Mutational analysis of a minibinder against a sigma-70 region 4 protein

The binder covers a surface near the amino terminus of its target, an RNA polymerase sigma-70 region 4 domain-containing protein from Lactobacillaceae. This surface comprises a largely nonpolar loop and a helix on which hydrophobic side chains lie between charged ones.

The target sequence, possibly one domain of the protein, is: MMPNLTYRERMTIQLLRNKRAGLQPSTQQAIANKFGLSKMYVSSIVAEKQHGKKSDEWRKKFVAYAGME

The starting design, an 84-residue minibinder, is: DEDEEEFEAFLAAGPKDKADAERIYKKILKKWNEFMASGIVNRKSMKKAVTYHAVLLDIILSGLATEDMMFLFLDIHDILESNQ

The predicted pose of the binder on its target:
């Protein structure tokens, strides 16, 4: 009965899990810092406002760094 | 249940401010504590948990959540994940 979650919602949940565990990344700013990106750009990628191959690649890298797998 | 109608209206309108978020959070916390104390897991109680999950997530995404709200959300999320 688990609801279907968007990428943004799943990333939000994982960052909260990391925060509770005292782990990085716990924020989108931490993701931005890791990859040398602006927070605004990371936010747009996570919210799926950016489309195409480059943003798809970033989303995969964010998944791996956040530990969503 | 009158609270279920309130939760649905909250989902439709979204949180107005921090006070609104705190008010609805306290109602969810009370019901969640009752659920945990009962230990009764069925379709009805799981459907209610899905509603609490949606409401708390909306508060979180709106930027209005306290740490307590976030951790209650995670507790509910973990239970739903375990019972999917």
């Amino acid at each position: 009965m688990m609801p279907n979650l968007t990428y943004r919602e799943r990333m939000t949940i994982q960052l909260l899990r990391n925060k509770r565990a005292g782990l990085q990344p716990s924020t989108q700013q931490a993701i931005a810092n890791k990859f040398g990106l602006s927070k605004m750009y990371v936010s747009s990628i996570v919210a799926e406002k950016q489309h195409g191959k480059k943003s798809d690649e970033w989303r995969k890298k964010f998944v791996a760094y956040a530990g969503m797998e | 249940d009158e609270d279920e109608e309130e939760f649905e209206a909250f989902l439709a309108a979204g949180p107005k401010d921090k006070a609104d978020a705190e008010r609805i959070y306290k109602k969810i916390l009370k019901k969640w504590n009752e659920f945990m104390a009962s230990g009764i897991v069925n379709r009805k109680s799981m459907k209610k948990a899905v509603t609490y999950h949606a409401v708390l997530l909306d508060i979180i995404l709106s930027g209005l959540a306290t740490e307590d709200m976030m951790f209650l959300f995670l507790d509910i999320h973990d239970i739903l994940e375990s019972n999917q």

The target's loop presents M1, M2, P3 and L5, and its helix presents R8, E9, T12, I13, L16, R17, K19 and R20. The binder meets this surface with helices 3 and 4. Each candidate carries mutations to the best binder so far, called the template. All structures and effects on binding are computed, and stand as plausible estimates rather than measurements.

1. After P15K+A49V+F71N+E81L, the predicted interface is more stable, and this candidate becomes the template. In binder helix 4, N71 hydrogen-bonds to the backbone of target R20, a residue against which F71 only packs. L81 keeps the contact with target M2, although positions 81 and 78 both lose their salt bridges to target R17. Positions 15 and 49 make no steady contact. The hydrogen bond or a better nonpolar match to M2 may explain the gain, but neither is isolated.

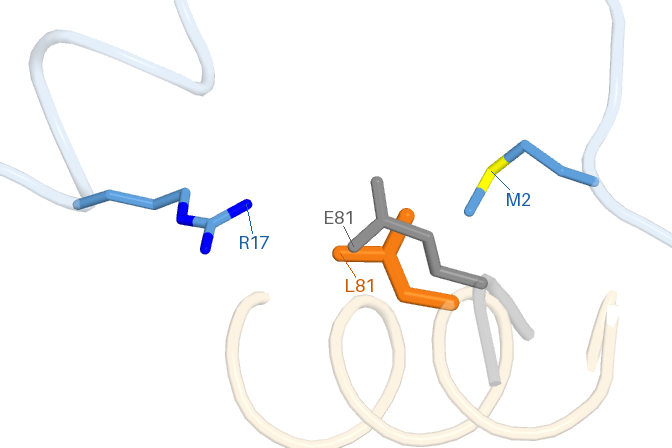
E81L beside target M2 and R17, with the old side chain gray, the new one orange and target residues blue. These views use one predicted model apiece and draw its polar contacts as dashes; the text counts only contacts that most of the models share.

2. Following R43H+L80S, predicted affinity falls far below the template's. Position 43 in helix 3 loses a marginal contact with target M1. S80 in helix 4 still meets target M2, as binder H53 now does, but serine presumably buries this methionine less well than leucine.

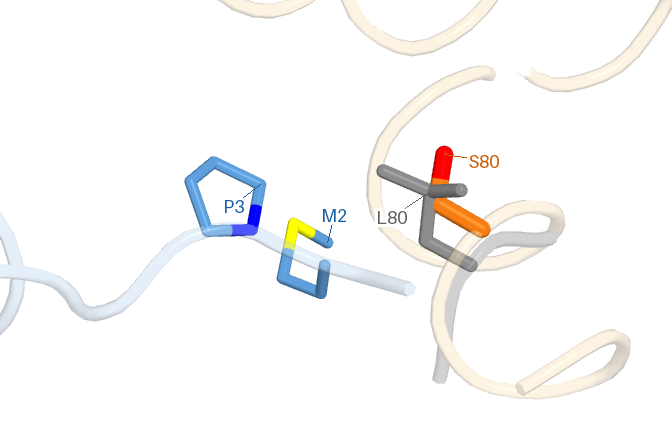
L80S with target M2 and P3.

3. Introduced into the template, L57N+D75E+H77L+L80F is expected to impair binding severely. No reliable pose emerges, so the new contacts are unknown. In the template, L57 lies against target E9 and I13, H77 against M2 and I13, and L80 against M2, while D75 pairs with target R20. Altered polarity or shape at any of these sites could be responsible.

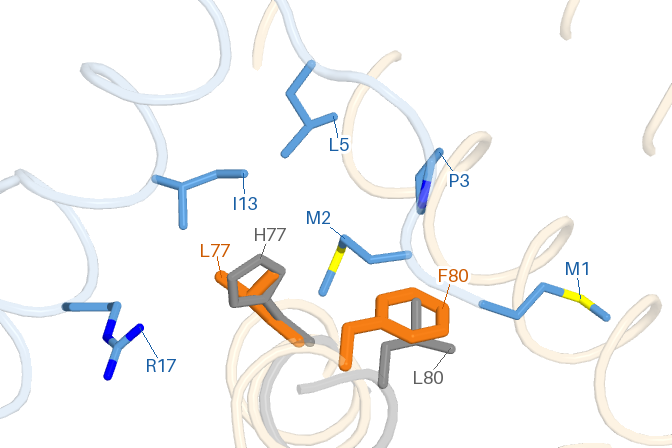
H77L+L80F laid onto the template's pose, near target M1, M2, P3, L5, I13 and R17.

4. The computed verdict on V50I+I60E+L61K+L80T is much worse binding. In helix 3, I60 and L61 cover target L16 and T12, respectively. E60 instead meets T12 and forms a salt bridge with target R8, which K61 only grazes. I50 scarcely reaches target M1, T80 stays on M2, and binder D78 switches from target R20 to R17. The new charge pairs apparently cannot replace the nonpolar packing.

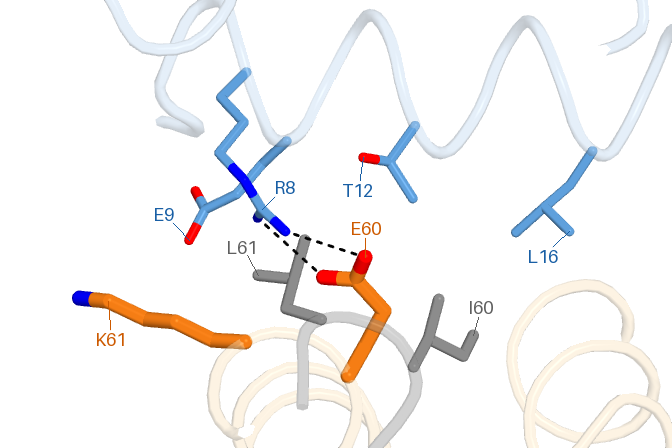
I60E+L61K with target R8, E9, T12 and L16.

5. V50L+L61R+L81D+Q84R registers as a large predicted regression from the template. R61 leaves target T12 for a salt bridge with E9, and binder D81 and D78 both pair with target R17. L50 reaches target P3 as well as M1, while positions 81 and 84 remain on M2. The added contacts do not explain the loss, although stripping water from the new charges may cost more than their pairing returns.

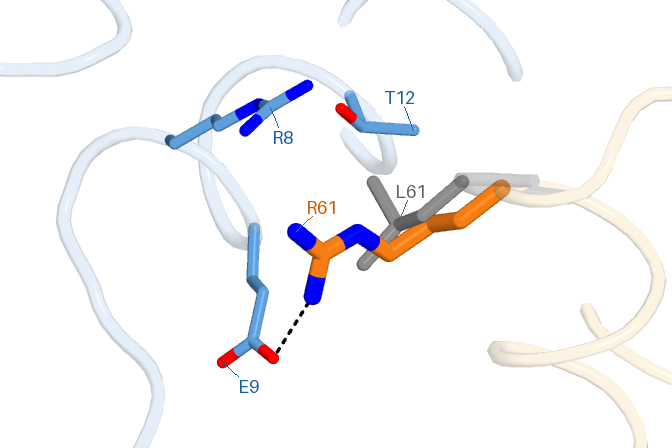
L61R with target R8, E9 and T12.

6. Modelled binding strength for K47M+H77V seems far lower than for the template. H77 in helix 4 spans target M2 and I13, whereas the shorter valine holds neither. Position 47 remains marginal, which makes the loss of histidine the likelier cause. New contacts from binder H53 to target P3, and between the backbones of binder L80 and target M1, do not appear to compensate.

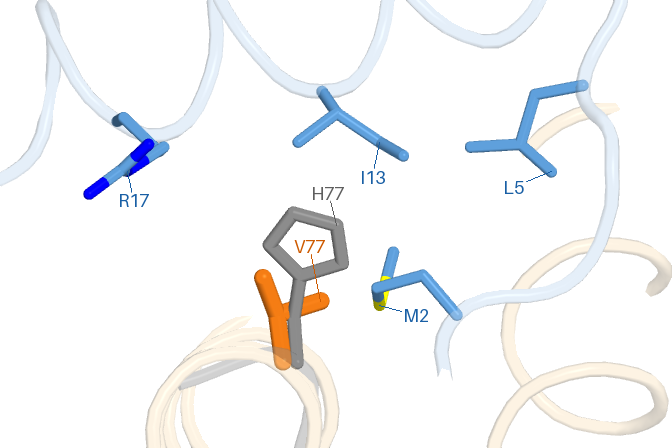
H77V with target M2, L5, I13 and R17.

7. With L61G+L74Q, the interface is predicted to be much less stable, and the binder cannot be placed with confidence. The template's L61 covers target T12, and L74 sits among target L16, R17 and R20. Glycine removes a side chain and tends to weaken helices, while glutamine brings a polar group into a packed site. Either could be damaging.

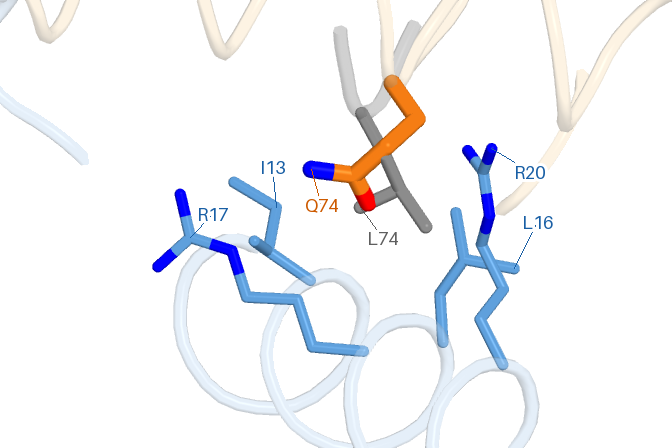
L74Q with target I13, L16, R17 and R20.

8. Expected affinity after L57Y+N83S decreases sharply, and the bound arrangement is uncertain. The template's N83 only brushes target M1, whereas L57 fits against target E9 and I13. The likelier explanation is that the site lacks room for a tyrosine ring.

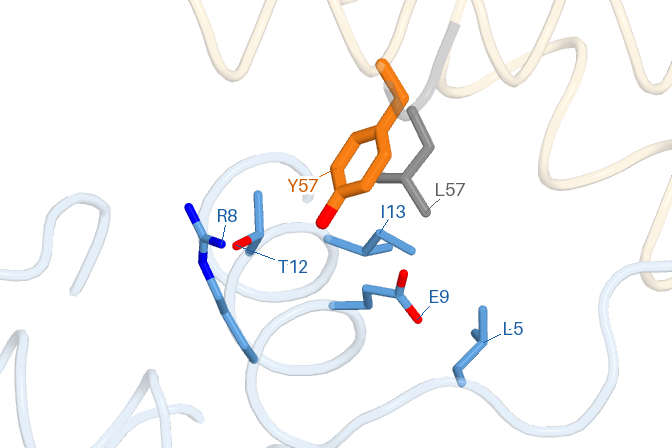
L57Y with target L5, R8, E9, T12 and I13.

9. Placed in the template, M46R+V50P+N71D+L81G weakens predicted binding. Position 46 loses its faint contact with target M1, and P50 and G81 retain little of the packing on target M1 and M2. D71 lacks asparagine's hydrogen bond to target R20. Proline and glycine may also destabilize binder helices 3 and 4.

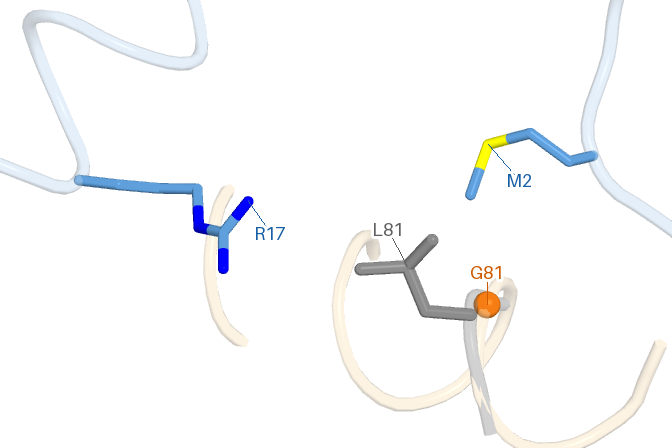
L81G with target M2 and R17.

10. For F73D+Q84R, the computed verdict is worsened binding. The F73 ring in helix 4 rests on target I13, but aspartate finds no lasting partner, and the binder's terminal residue loosens its hold on target M2. Binder V50, D78 and N83 gain contacts with target P3, R17 and M1, respectively, yet uncovering I13 plausibly outweighs them.

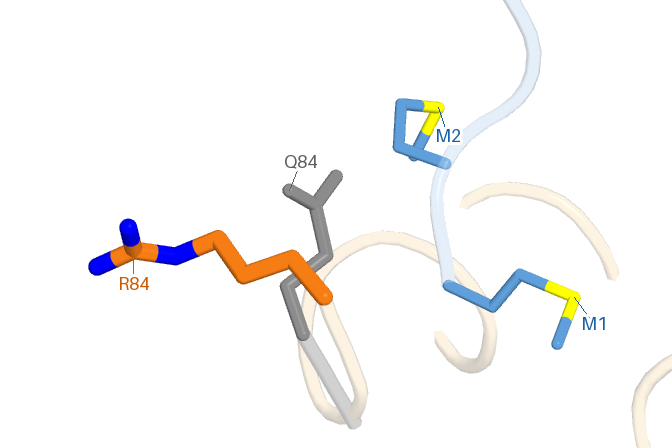
Q84R with target M1 and M2.

11. L57D+F73M marks a large predicted step back, with no dependable pose. Both original side chains contact target I13, and L57 also adjoins target E9. Aspartate would put a negative charge beside that glutamate and remove nonpolar surface, although the loss of the ring at position 73 may contribute.

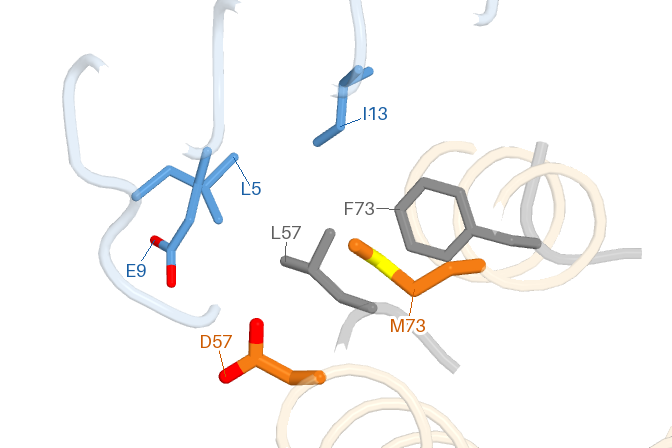
L57D+F73M with target L5, E9 and I13.

12. Binding of K47A+V50S+L57K+L74F is modelled as far weaker than the template's, and its geometry is unresolved. Lysine at position 57 could in principle pair with target E9, but no benefit is apparent. The candidate also shrinks side chains near target M1 and enlarges the one facing target L16, R17 and R20, so the cause cannot be assigned.

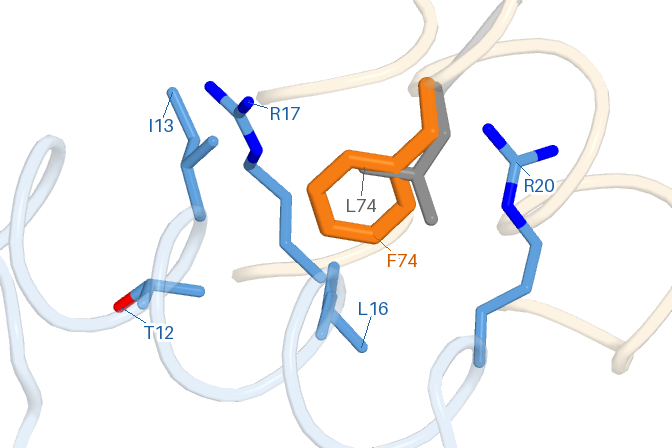
L74F laid onto the template's pose, near target T12, I13, L16, R17 and R20.

13. After R43W+L61Y, the computed interface is much less stable. W43 packs against target M1, which arginine hardly reaches, and Y61 lies on target R8 and E9 in place of leucine's contact with T12. Losing the fit at T12 may matter more than the added aromatic surface.

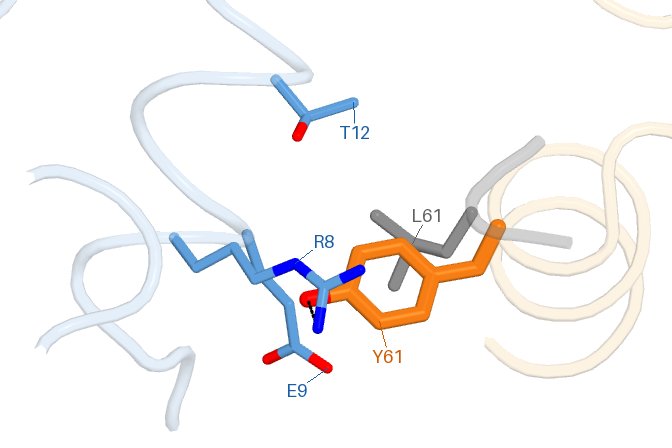
L61Y with target R8, E9 and T12.

14. Following K47E+M70E, predicted affinity increases, and this candidate becomes the template. E70 in helix 4 preserves methionine's packing on target L16 and adds a salt bridge to target K19. E47 in helix 3 settles against target M1, which lysine only skims. Glutamate seems to suit position 70 by adding a charge pair without giving up packing, though either mutation may supply the gain.

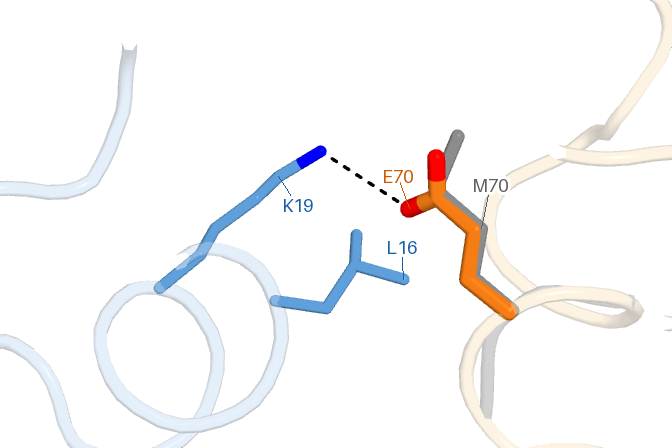
M70E with target L16 and K19.

15. Added to the new template, E4M+K48E leaves predicted binding essentially unaltered and is not retained. Neither position, in helices 1 and 3 respectively, has a steady target contact before or after mutation. Binder M46 gains a contact with target M1, without evident benefit.

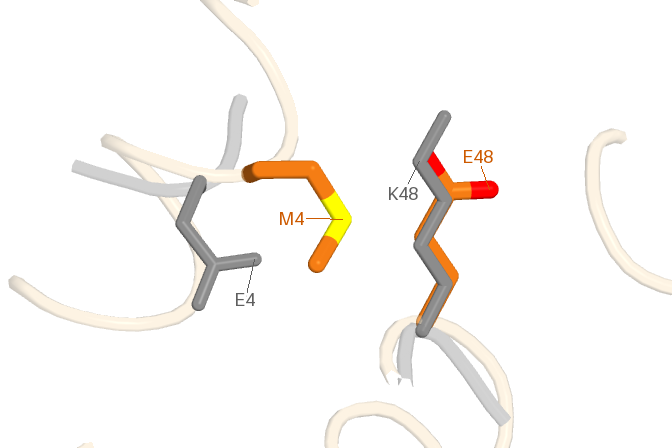
E4M+K48E, with no target residue near enough to be drawn.

16. The modelled verdict on V50L+D75W+L81A+Q84M is poorer binding. W75 cannot keep aspartate's salt bridge to target R20, and binder D78 loses its own. L50 shifts from target M1 to P3, A81 scarcely reaches M2, and position 84 disengages. Binder E47 and L74 also release target M1 and R17, respectively. The loss may therefore arise at both ends of the site.

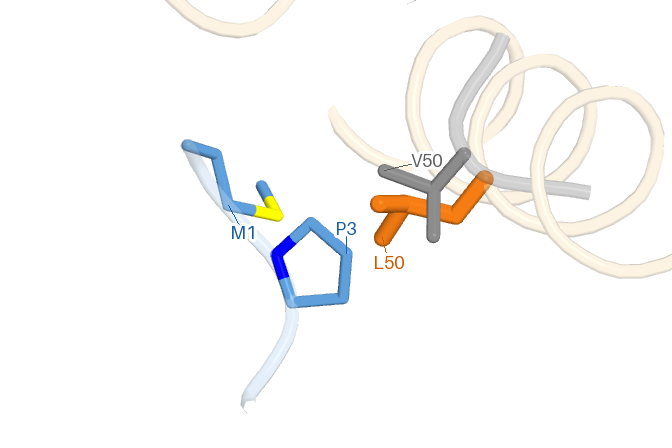
V50L with target M1 and P3.

17. E47K+A54R+E70Q+N83H registers no appreciable change in predicted binding, so the template stands. Q70 keeps the packing on target L16 without the salt bridge to K19, and K47 returns to a glancing contact with target M1. Position 54 stays uninvolved and position 83 marginal. Unless the other mutations compensate, neither glutamate's charge appears essential.

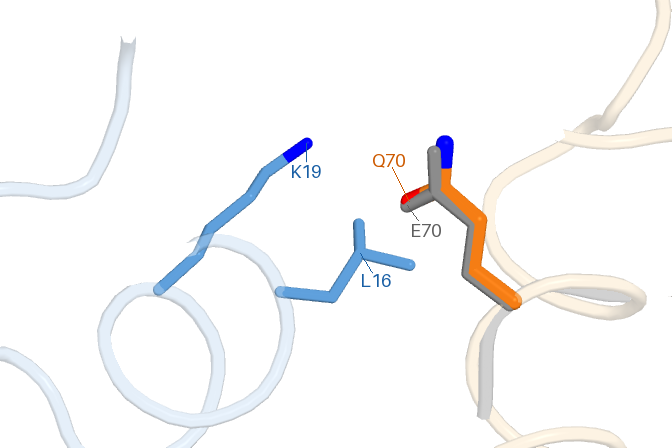
E70Q with target L16 and K19.

18. Predicted binding strength for L61N+F73W+L80M+L81I is far below the template's, and no credible pose is obtained. The mutations replace side chains that cover target T12, I13 and M2. A polar residue at position 61 is one possible cause, and the altered shapes along helix 4 are another.

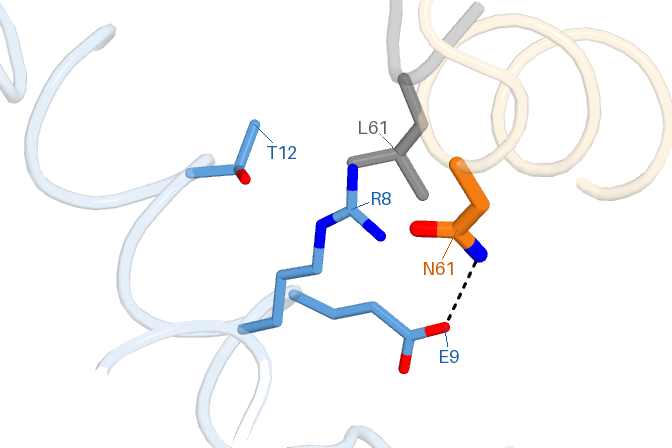
L61N with target R8, E9 and T12.

The best design is candidate 14, which carries P15K+K47E+A49V+M70E+F71N+E81L relative to the starting design. It is predicted to bind far better than that design, and its interface is modelled with confidence.

Its sequence is: DEDEEEFEAFLAAGKKDKADAERIYKKILKKWNEFMASGIVNRKSMEKVVTYHAVLLDIILSGLATEDMENLFLDIHDILLSNQ

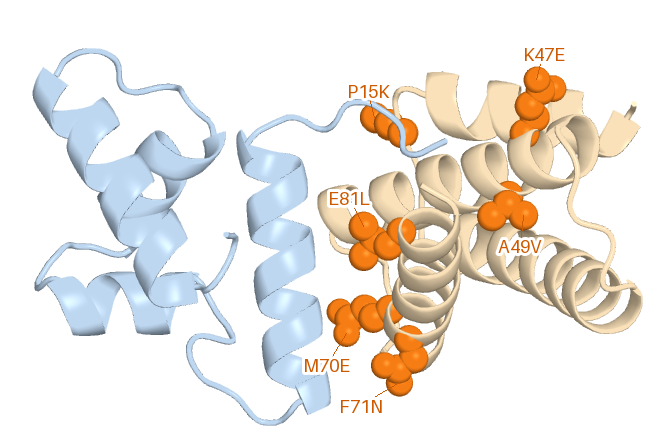
The final complex, with the target pale blue, the binder pale orange and side chains that differ from the start as orange spheres.

The predictions favor a binder with a closely fitted, mostly nonpolar center. On helix 3, the aliphatic L57, I60 and L61 cover target E9, L16 and T12. On helix 4, the F73 ring covers target I13, L74 lies among target L16, R17 and R20, and the H77 ring spans target I13 and M2. The target's terminal methionines are best served by nonpolar side chains of moderate size, with binder V50 on M1, and L80 and L81 on M2. Acidic or polar residues suit the basic end of the site, where binder E70 pairs with target K19, D75 with R20, and D78 with both R17 and R20 in the final model. Asparagine at position 71 also appears to fit there.

The predictions disfavor exchanging central packing for charge or aromatic bulk, and shortening the side chains that face target M2. Every candidate that replaces binder L57 or L61 fares far worse, even when new salt bridges form, although each carries other mutations too. Polar contacts appear most useful at the rim, where they can be added while the nonpolar fit is preserved.